Target, a bacterial plasmid stabilization system protein: MVIYRTDDFLHDVEKLPTEAKRLLKKQEAIFIKSWLDPRLHVKKLKGFEGVYSIRITRRYRVLFYFRAKDAVFFAVGHRKEIYKRK

Starting nanobody: QVQLQESGGGLVQAGGSLRLSCAASGNISSLDFVGWYRQAPGKEREFVAAILSNGELYYADSVKGRFTISRDNAKNTVYLQMNSLKPEDTAVYYCASDLTTYWGQGTQVTVSS

Predicted complex (target, then binder):
């Protein structure tokens, strides 16, 4: 499985606290081995076809979708704000 | 609210087979995804196998070729056929639905050498 990262995702990463950036790298390594690993706390987003979230910390989430058998990470941010984005 | 009930665990010799069942009740949206996870003593819970509503199947590398996940929609039940069992497969096996939102209570699988 390959993780593709959109430009918007990369810009979001730049805004993250240092600890969240470090934990993002850890979660990405787990995701590549198995996106269904329970440490990721994967959830399907209601109201969005084919969009999922994974947990970075208690406060931060990554949003992704699948393109064939690969993942596309398109947003990362605080759980209180990330689901409000268009 | 979804309730999940695992069954089919037990004690088996290495090289043997078991079939686990996960029956769902309550709101049935849980059939969009059903996964099997396991936890050995002193270890973290790990992914085993999953079946999605679109028919896609996922297996952990450690069980590929030995375990088969299947679904019976008429019975609202997902099965895990475990063949060529090894002592390292010894664990409590959990059924999860709606990805990892709903969990069963677990069923013990013990594989003796």
């Amino acid at each position: 499985m390959v993780i593709y990262r959109t430009d918007d995702f990369l810009h979001d990463v730049e805004k993250l606290p240092t600890e969240a950036k470090r934990l993002l790298k850890k979660q990405e390594a787990i995701f590549i081995k198995s996106w269904l690993d329970p440490r990721l706390h994967v959830k399907k987003l209601k109201g969005f076809e084919g969009v999922y979230s994974i947990r970075i910390t208690r406060r931060y989430r990554v949003l992704f979708y699948f393109r064939a058998k690969d993942a596309v990470f398109f947003a990362v941010g605080h759980r209180k704000e990330i689901y409000k984005r268009k | 609210q979804v309730q999940l009930q695992e069954s089919g665990g037990g004690l088996v010799q290495a090289g043997g087979s078991l079939r686990l069942s996960c029956a769902a009740s309550g709101n049935i949206s849980s059939l969009d995804f059903v996964g099997w996870y396991r936890q050995a003593p002193g270890k973290e819970r790990e992914f085993v196998a999953a079946i999605l509503s679109n028919g896609e199947l996922y297996y952990a590398d450690s069980v590929k070729g030995r375990f088969t996940i299947s679904r019976d929609n008429a019975k609202n039940t997902v099965y895990l056929q475990m063949n060529s069992l090894k002592p390292e497969d010894t664990a409590v096996y959990y059924c999860a639905s709606d990805l990892t939102t709903y969990w069963g209570q677990g069923t013990q699988v013990t594989v003796s050498s």

The site on the target comprises loop residues Ser34, Trp35, Leu36 and His41 to Lys44, helical Pro38 and Arg39, and Tyr52 on a strand. Each chain is numbered sequentially, so nanobody positions follow no antibody scheme. Every structure and outcome described here is computed, and none is measured. Each mutant carries substitutions in the nanobody and is compared with the current lead, initially the starting sequence.

## Phe33Trp and Ala50Ile

These substitutions enlarge one side chain in CDR1 and another in CDR2. The starting nanobody cannot be placed reliably on the target, so neither original residue has known contacts. The mutant scores below the start. Its position is just as uncertain, and neither substitution can be singled out.

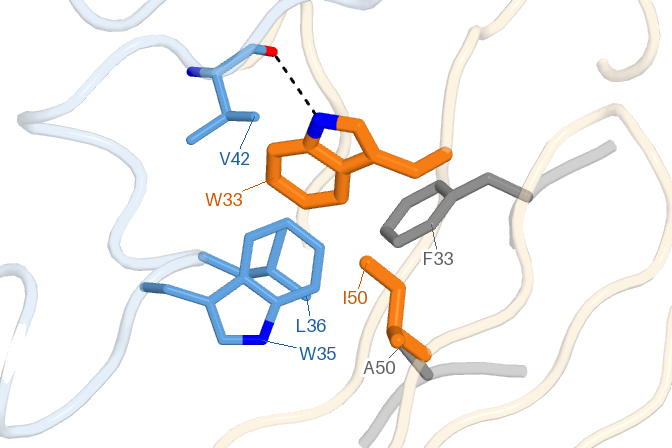
Phe33Trp and Ala50Ile with target Trp35, Leu36 and Val42, showing old side chains in gray, new ones in orange and target residues in blue. Here and below, any dashes link polar atoms that lie close in one sampled model; the discussion ignores those that don't recur across predictions.

## Ala50Gly

The same alanine, still without assigned contacts, loses its methyl group. Predicted affinity is higher, and this mutant becomes the current lead. Gly50 makes no lasting contact with the target, so any benefit is probably indirect, perhaps through extra room or backbone freedom.

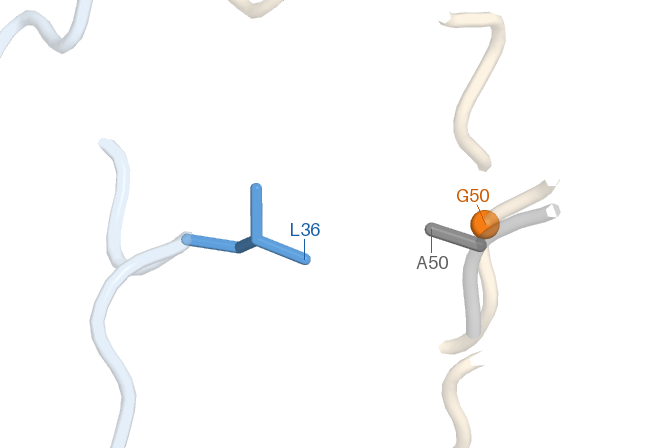
Ala50Gly with target Leu36.

## Leu99Phe

Leu99, in CDR3, lies against target Trp35, Val42, Lys43, Lys44 and Tyr52. Phenylalanine here is predicted to improve binding greatly and is carried forward. The ring keeps Trp35, Val42 and Tyr52 and exchanges the two lysines for Leu36, while the nanobody's Thr100 now meets target Pro38. A broad, flat side chain probably fits this hydrophobic cluster better than a branched one.

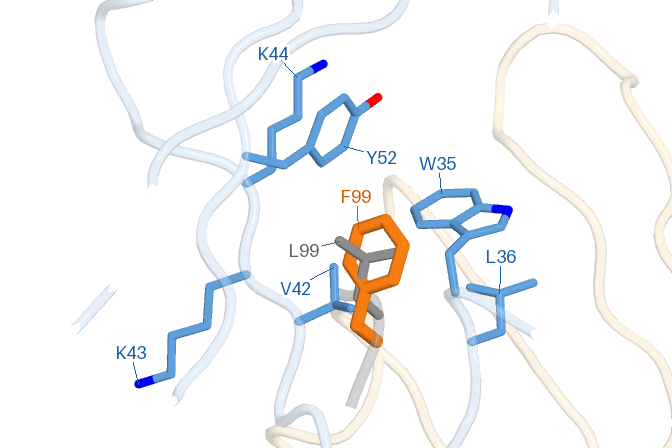
Leu99Phe with target Trp35, Leu36, Val42, Lys43, Lys44 and Tyr52.

## Thr100Tyr

Tyrosine replaces the CDR3 threonine that rests on target Pro38. The mutant underperforms badly in silico. Yet Tyr100 touches target Pro38, His41 and Val42 and hydrogen-bonds to the backbone of Leu36 and Asp37. These contacts do not explain the loss, although accommodating the large ring may disturb the neighboring Phe99.

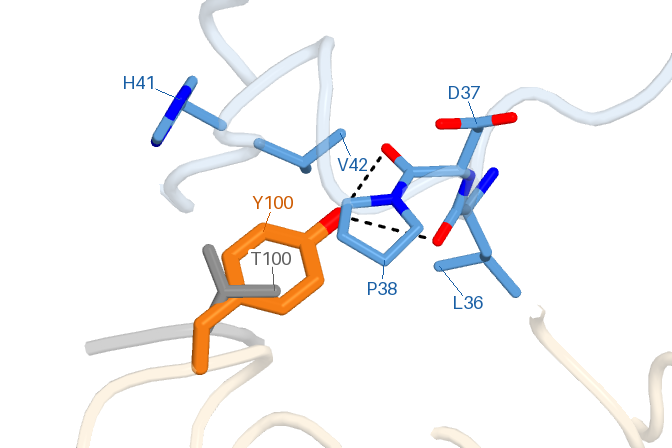
Thr100Tyr with target Leu36, Asp37, Pro38, His41 and Val42.

## Phe33Ile

In the current lead, Phe33 sits against target Leu36. Changing it to isoleucine is expected to hurt considerably. Ile33 still reaches Leu36, and the nanobody's Glu44 gains a salt bridge to target Arg39. Hydrophobicity alone seems insufficient at position 33, where the shape of the ring may matter.

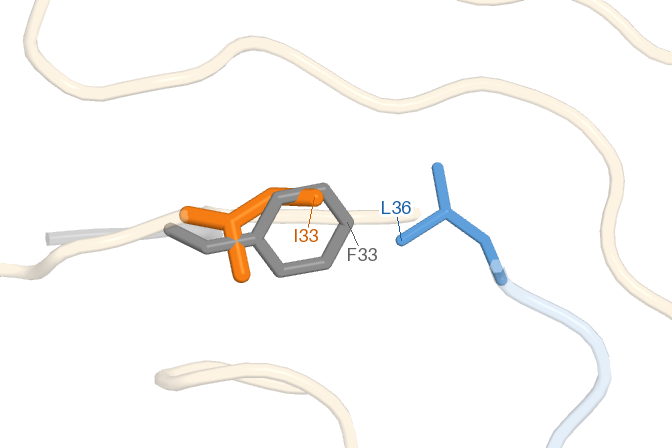
Phe33Ile with target Leu36.

## Phe99Thr

Phe99, which contacts target Trp35, Leu36, Val42 and Tyr52, becomes a small polar residue. Predicted affinity is much lower, and the nanobody no longer has a dependable placement. Threonine presumably covers too little of the hydrophobic cluster to anchor the complex.

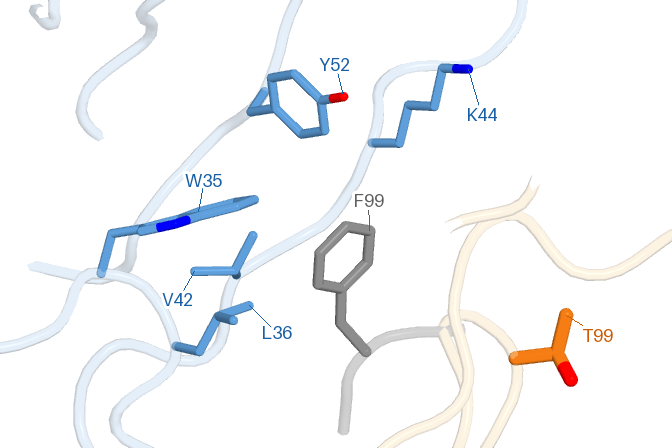
Phe99Thr laid onto the current lead's pose, with target Trp35, Leu36, Val42, Lys44 and Tyr52.

## Asp32Gly

Asp32, in CDR1, lies along target Lys44 and forms a salt bridge with it. The glycine mutant scores below the current lead. Gly32 holds no persistent contact, and a salt bridge between nanobody Glu44 and target Arg39 does not make up the difference. Losing a side chain against the lysine is the likely cost.

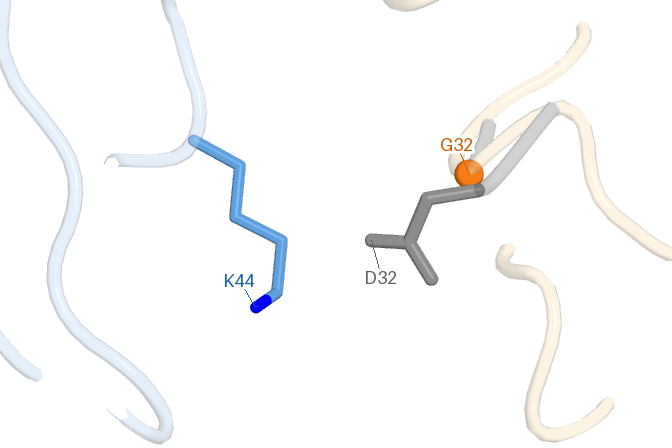
Asp32Gly with target Lys44.

## Phe33Tyr

This substitution adds a hydroxyl to the ring that touches target Leu36. Predicted affinity is essentially unchanged, and the current lead stays. Tyr33 makes the same contact, which suggests that the ring does the work and the hydroxyl is merely tolerated.

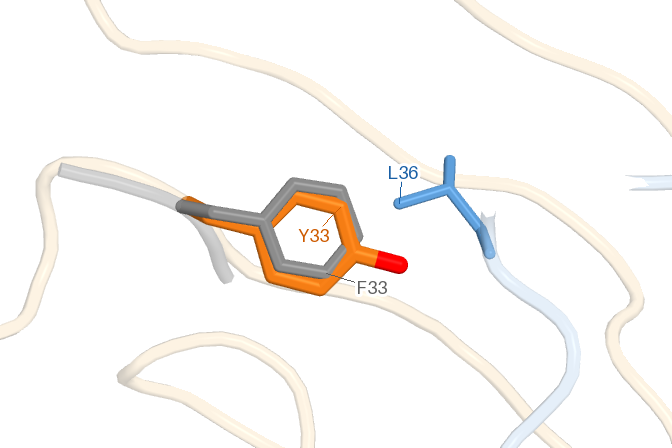
Phe33Tyr with target Leu36.

## Phe33Arg

Arginine now takes the place of the ring beside target Leu36. It is predicted to impair binding severely, and no reliable arrangement of the complex emerges. A flexible, charged side chain is probably a poor partner for leucine, particularly on a site already rich in positive charge.

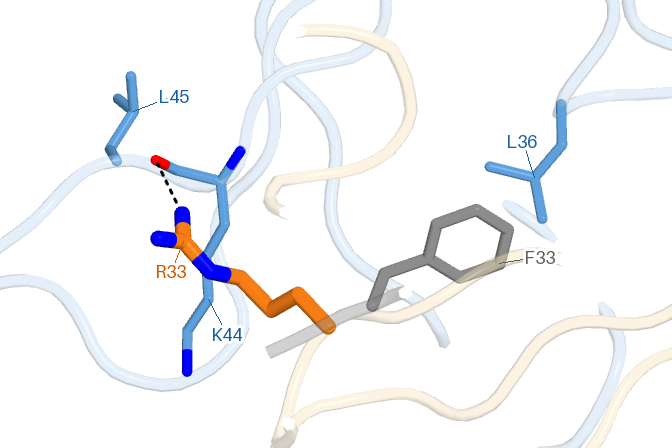
Phe33Arg with target Leu36, Lys44 and Leu45.

## Asp32Tyr

The aspartate paired with target Lys44 is exchanged for an uncharged aromatic residue. The mutant scores about level with the current lead and is not adopted. Tyr32 rests on Lys44 without a salt bridge, and the nanobody's Phe99 picks up target Lys43. Packing against the lysine can apparently stand in for charge pairing.

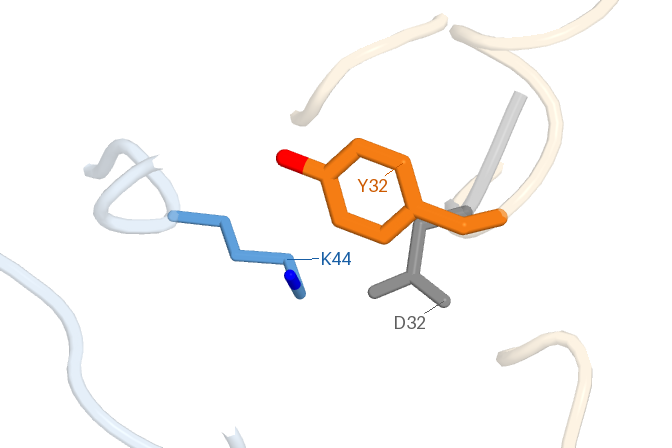
Asp32Tyr with target Lys44.

## Phe99His

Histidine puts a smaller, polar ring where Phe99 meets target Trp35, Leu36, Val42 and Tyr52. This mutant scores far below the current lead, and its position on the target becomes uncertain. A ring alone is evidently not enough, probably because burying histidine's nitrogens among nonpolar groups is costly.

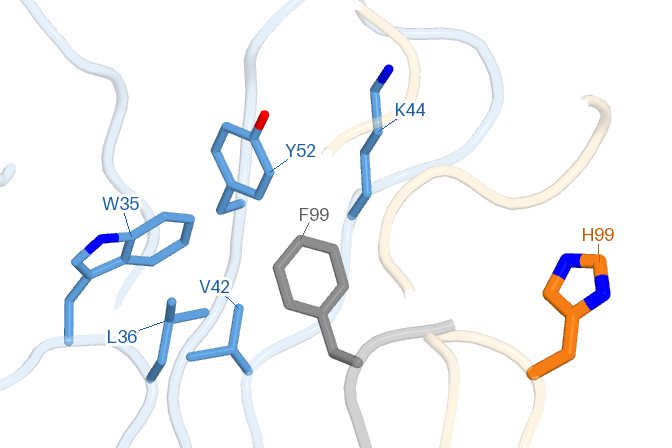
Phe99His laid onto the current lead's pose, with target Trp35, Leu36, Val42, Lys44 and Tyr52.

## Tyr58Phe and Phe99Trp

Tyr58, in CDR2, contacts target Trp35 and Leu36, both of which Phe99 touches along with Val42 and Tyr52. Together, the two substitutions are expected to hurt. Both new residues keep the old contacts, Trp99 adds target Lys43 and Lys44, and nanobody Arg45 reaches target Pro38. However, the nanobody loses the Asp32 salt bridge to Lys44 and a hydrogen bond from its Tyr37 to the Leu36 backbone. The larger indole may shift the interface, but neither substitution is tested alone.

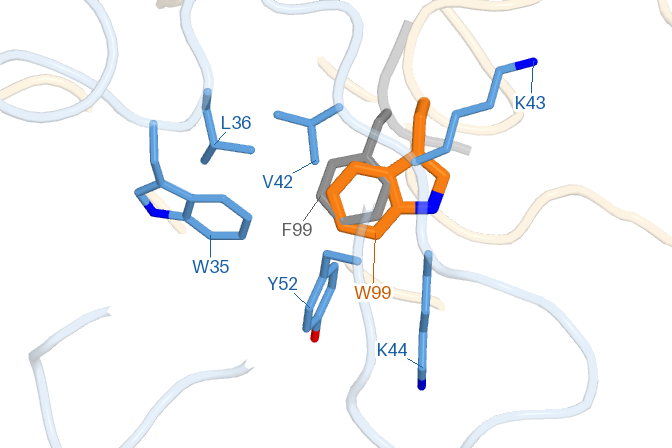
Phe99Trp with target Trp35, Leu36, Val42, Lys43, Lys44 and Tyr52.

## Phe33Tyr and Phe99Val

Both phenylalanines that contact target Leu36 change, including the one that also reaches Trp35, Val42 and Tyr52. The mutant underperforms by a wide margin in silico and cannot be positioned with confidence. Since Phe33Tyr alone is neutral, valine is the probable cause, being nonpolar but likely too short to span the cluster.

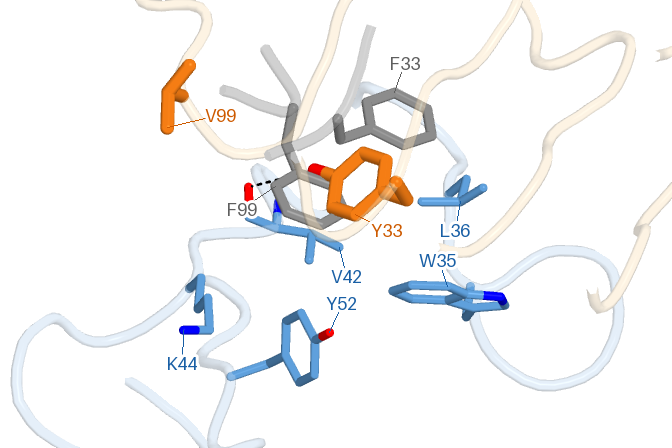
Phe33Tyr and Phe99Val with target Trp35, Leu36, Val42, Lys44 and Tyr52.

## Phe33Pro

Proline replaces the Phe33 ring at target Leu36. Predicted affinity is lower. Pro33 only grazes Leu36, while nanobody Leu52 gains a contact with target Trp35. Reduced cover of Leu36 plausibly accounts for the decline, though the contacts do not show why proline costs less than isoleucine.

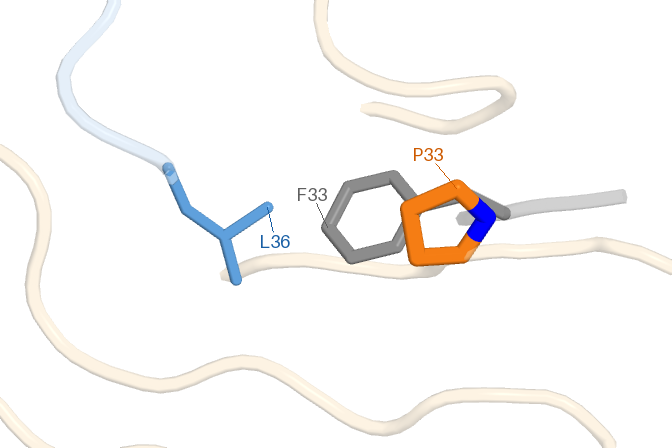
Phe33Pro with target Leu36.

## Thr100Gln

The threonine on target Pro38 gives way to a longer polar residue. This substitution is predicted to impair binding. Gln100 keeps Pro38 and adds a hydrogen bond to the backbone of target Val42. As with tyrosine, added contacts bring no benefit, suggesting that the position suits a compact side chain.

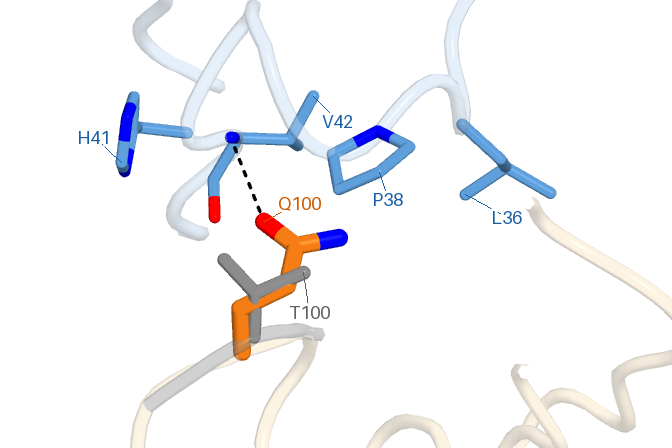
Thr100Gln with target Leu36, Pro38, His41 and Val42.

## Ser53Gly and Tyr58Glu

Both positions lie in CDR2, where Ser53 has no stable target contact and Tyr58 leans on target Trp35 and Leu36. The mutant outperforms the current lead in silico and replaces it. Gly53 likewise makes no stable contact, and Glu58 retains only Leu36. Nanobody Leu52 now covers Trp35, and nanobody Glu44 forms a salt bridge with target Arg39. Added loop flexibility or negative charge near a basic site could be responsible, but the two effects cannot be separated.

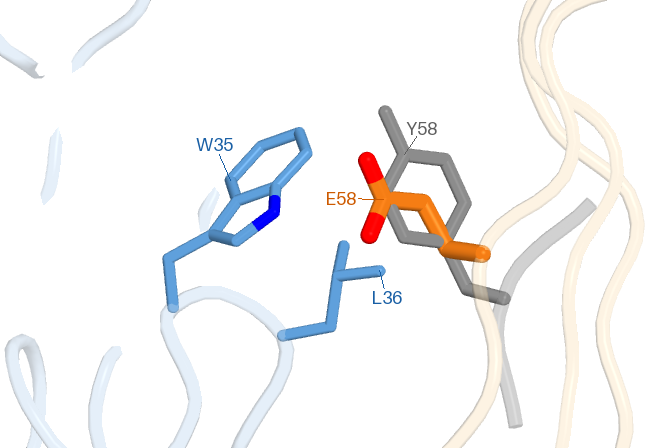
Tyr58Glu with target Trp35 and Leu36.

## Asp32Glu

In the new lead, Asp32 touches target Lys44 without a salt bridge. Lengthening it to glutamate leaves predicted affinity about the same, so aspartate stays. Glu32 keeps the contact and restores the salt bridge, again suggesting that charge pairing adds little here.

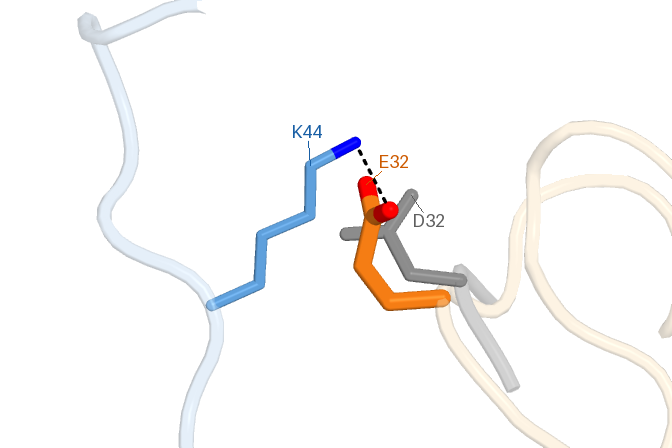
Asp32Glu with target Lys44.

## What the target favors

The best design overall carries Ala50Gly, Ser53Gly, Tyr58Glu and Leu99Phe. It scores far above the starting nanobody, and its interface is predicted with confidence.

Final nanobody: QVQLQESGGGLVQAGGSLRLSCAASGNISSLDFVGWYRQAPGKEREFVAGILGNGELEYADSVKGRFTISRDNAKNTVYLQMNSLKPEDTAVYYCASDFTTYWGQGTQVTVSS

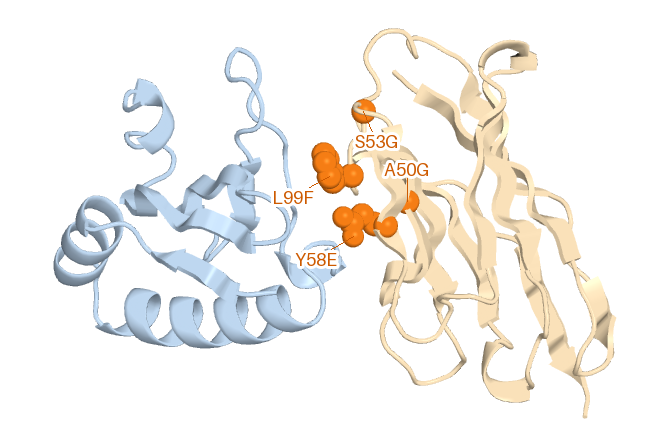
The final complex, with the target in pale blue, the nanobody in pale orange and side chains that differ from the start as orange spheres.

The predictions favor an interface built around target Trp35, Leu36, Val42 and Tyr52, with phenylalanine at nanobody position 99 contacting all four. Position 33 does best with phenylalanine or tyrosine against Leu36. The nanobody's Phe47 and Glu58 also touch Leu36, its Leu52 covers Trp35, and its Tyr37 hydrogen-bonds to the Leu36 backbone while resting on Pro38.

Around this core, the predictions favor compact threonine at position 100 against target Pro38, and a side chain at position 32 that reaches target Lys44, whether aspartate, glutamate or tyrosine. Glycine is preferred to alanine at position 50, while Gly53 and Glu58 are supported only as a pair. The salt bridge from nanobody Glu44 to target Arg39 is present in the best design, but it also occurs in mutants that score lower.

The predictions argue against small or polar residues at position 99, nonaromatic residues at 33, larger side chains at 100 and glycine at 32. Extra hydrogen bonds and salt bridges are not expected to compensate for a poorer fit to the target's hydrophobic cluster.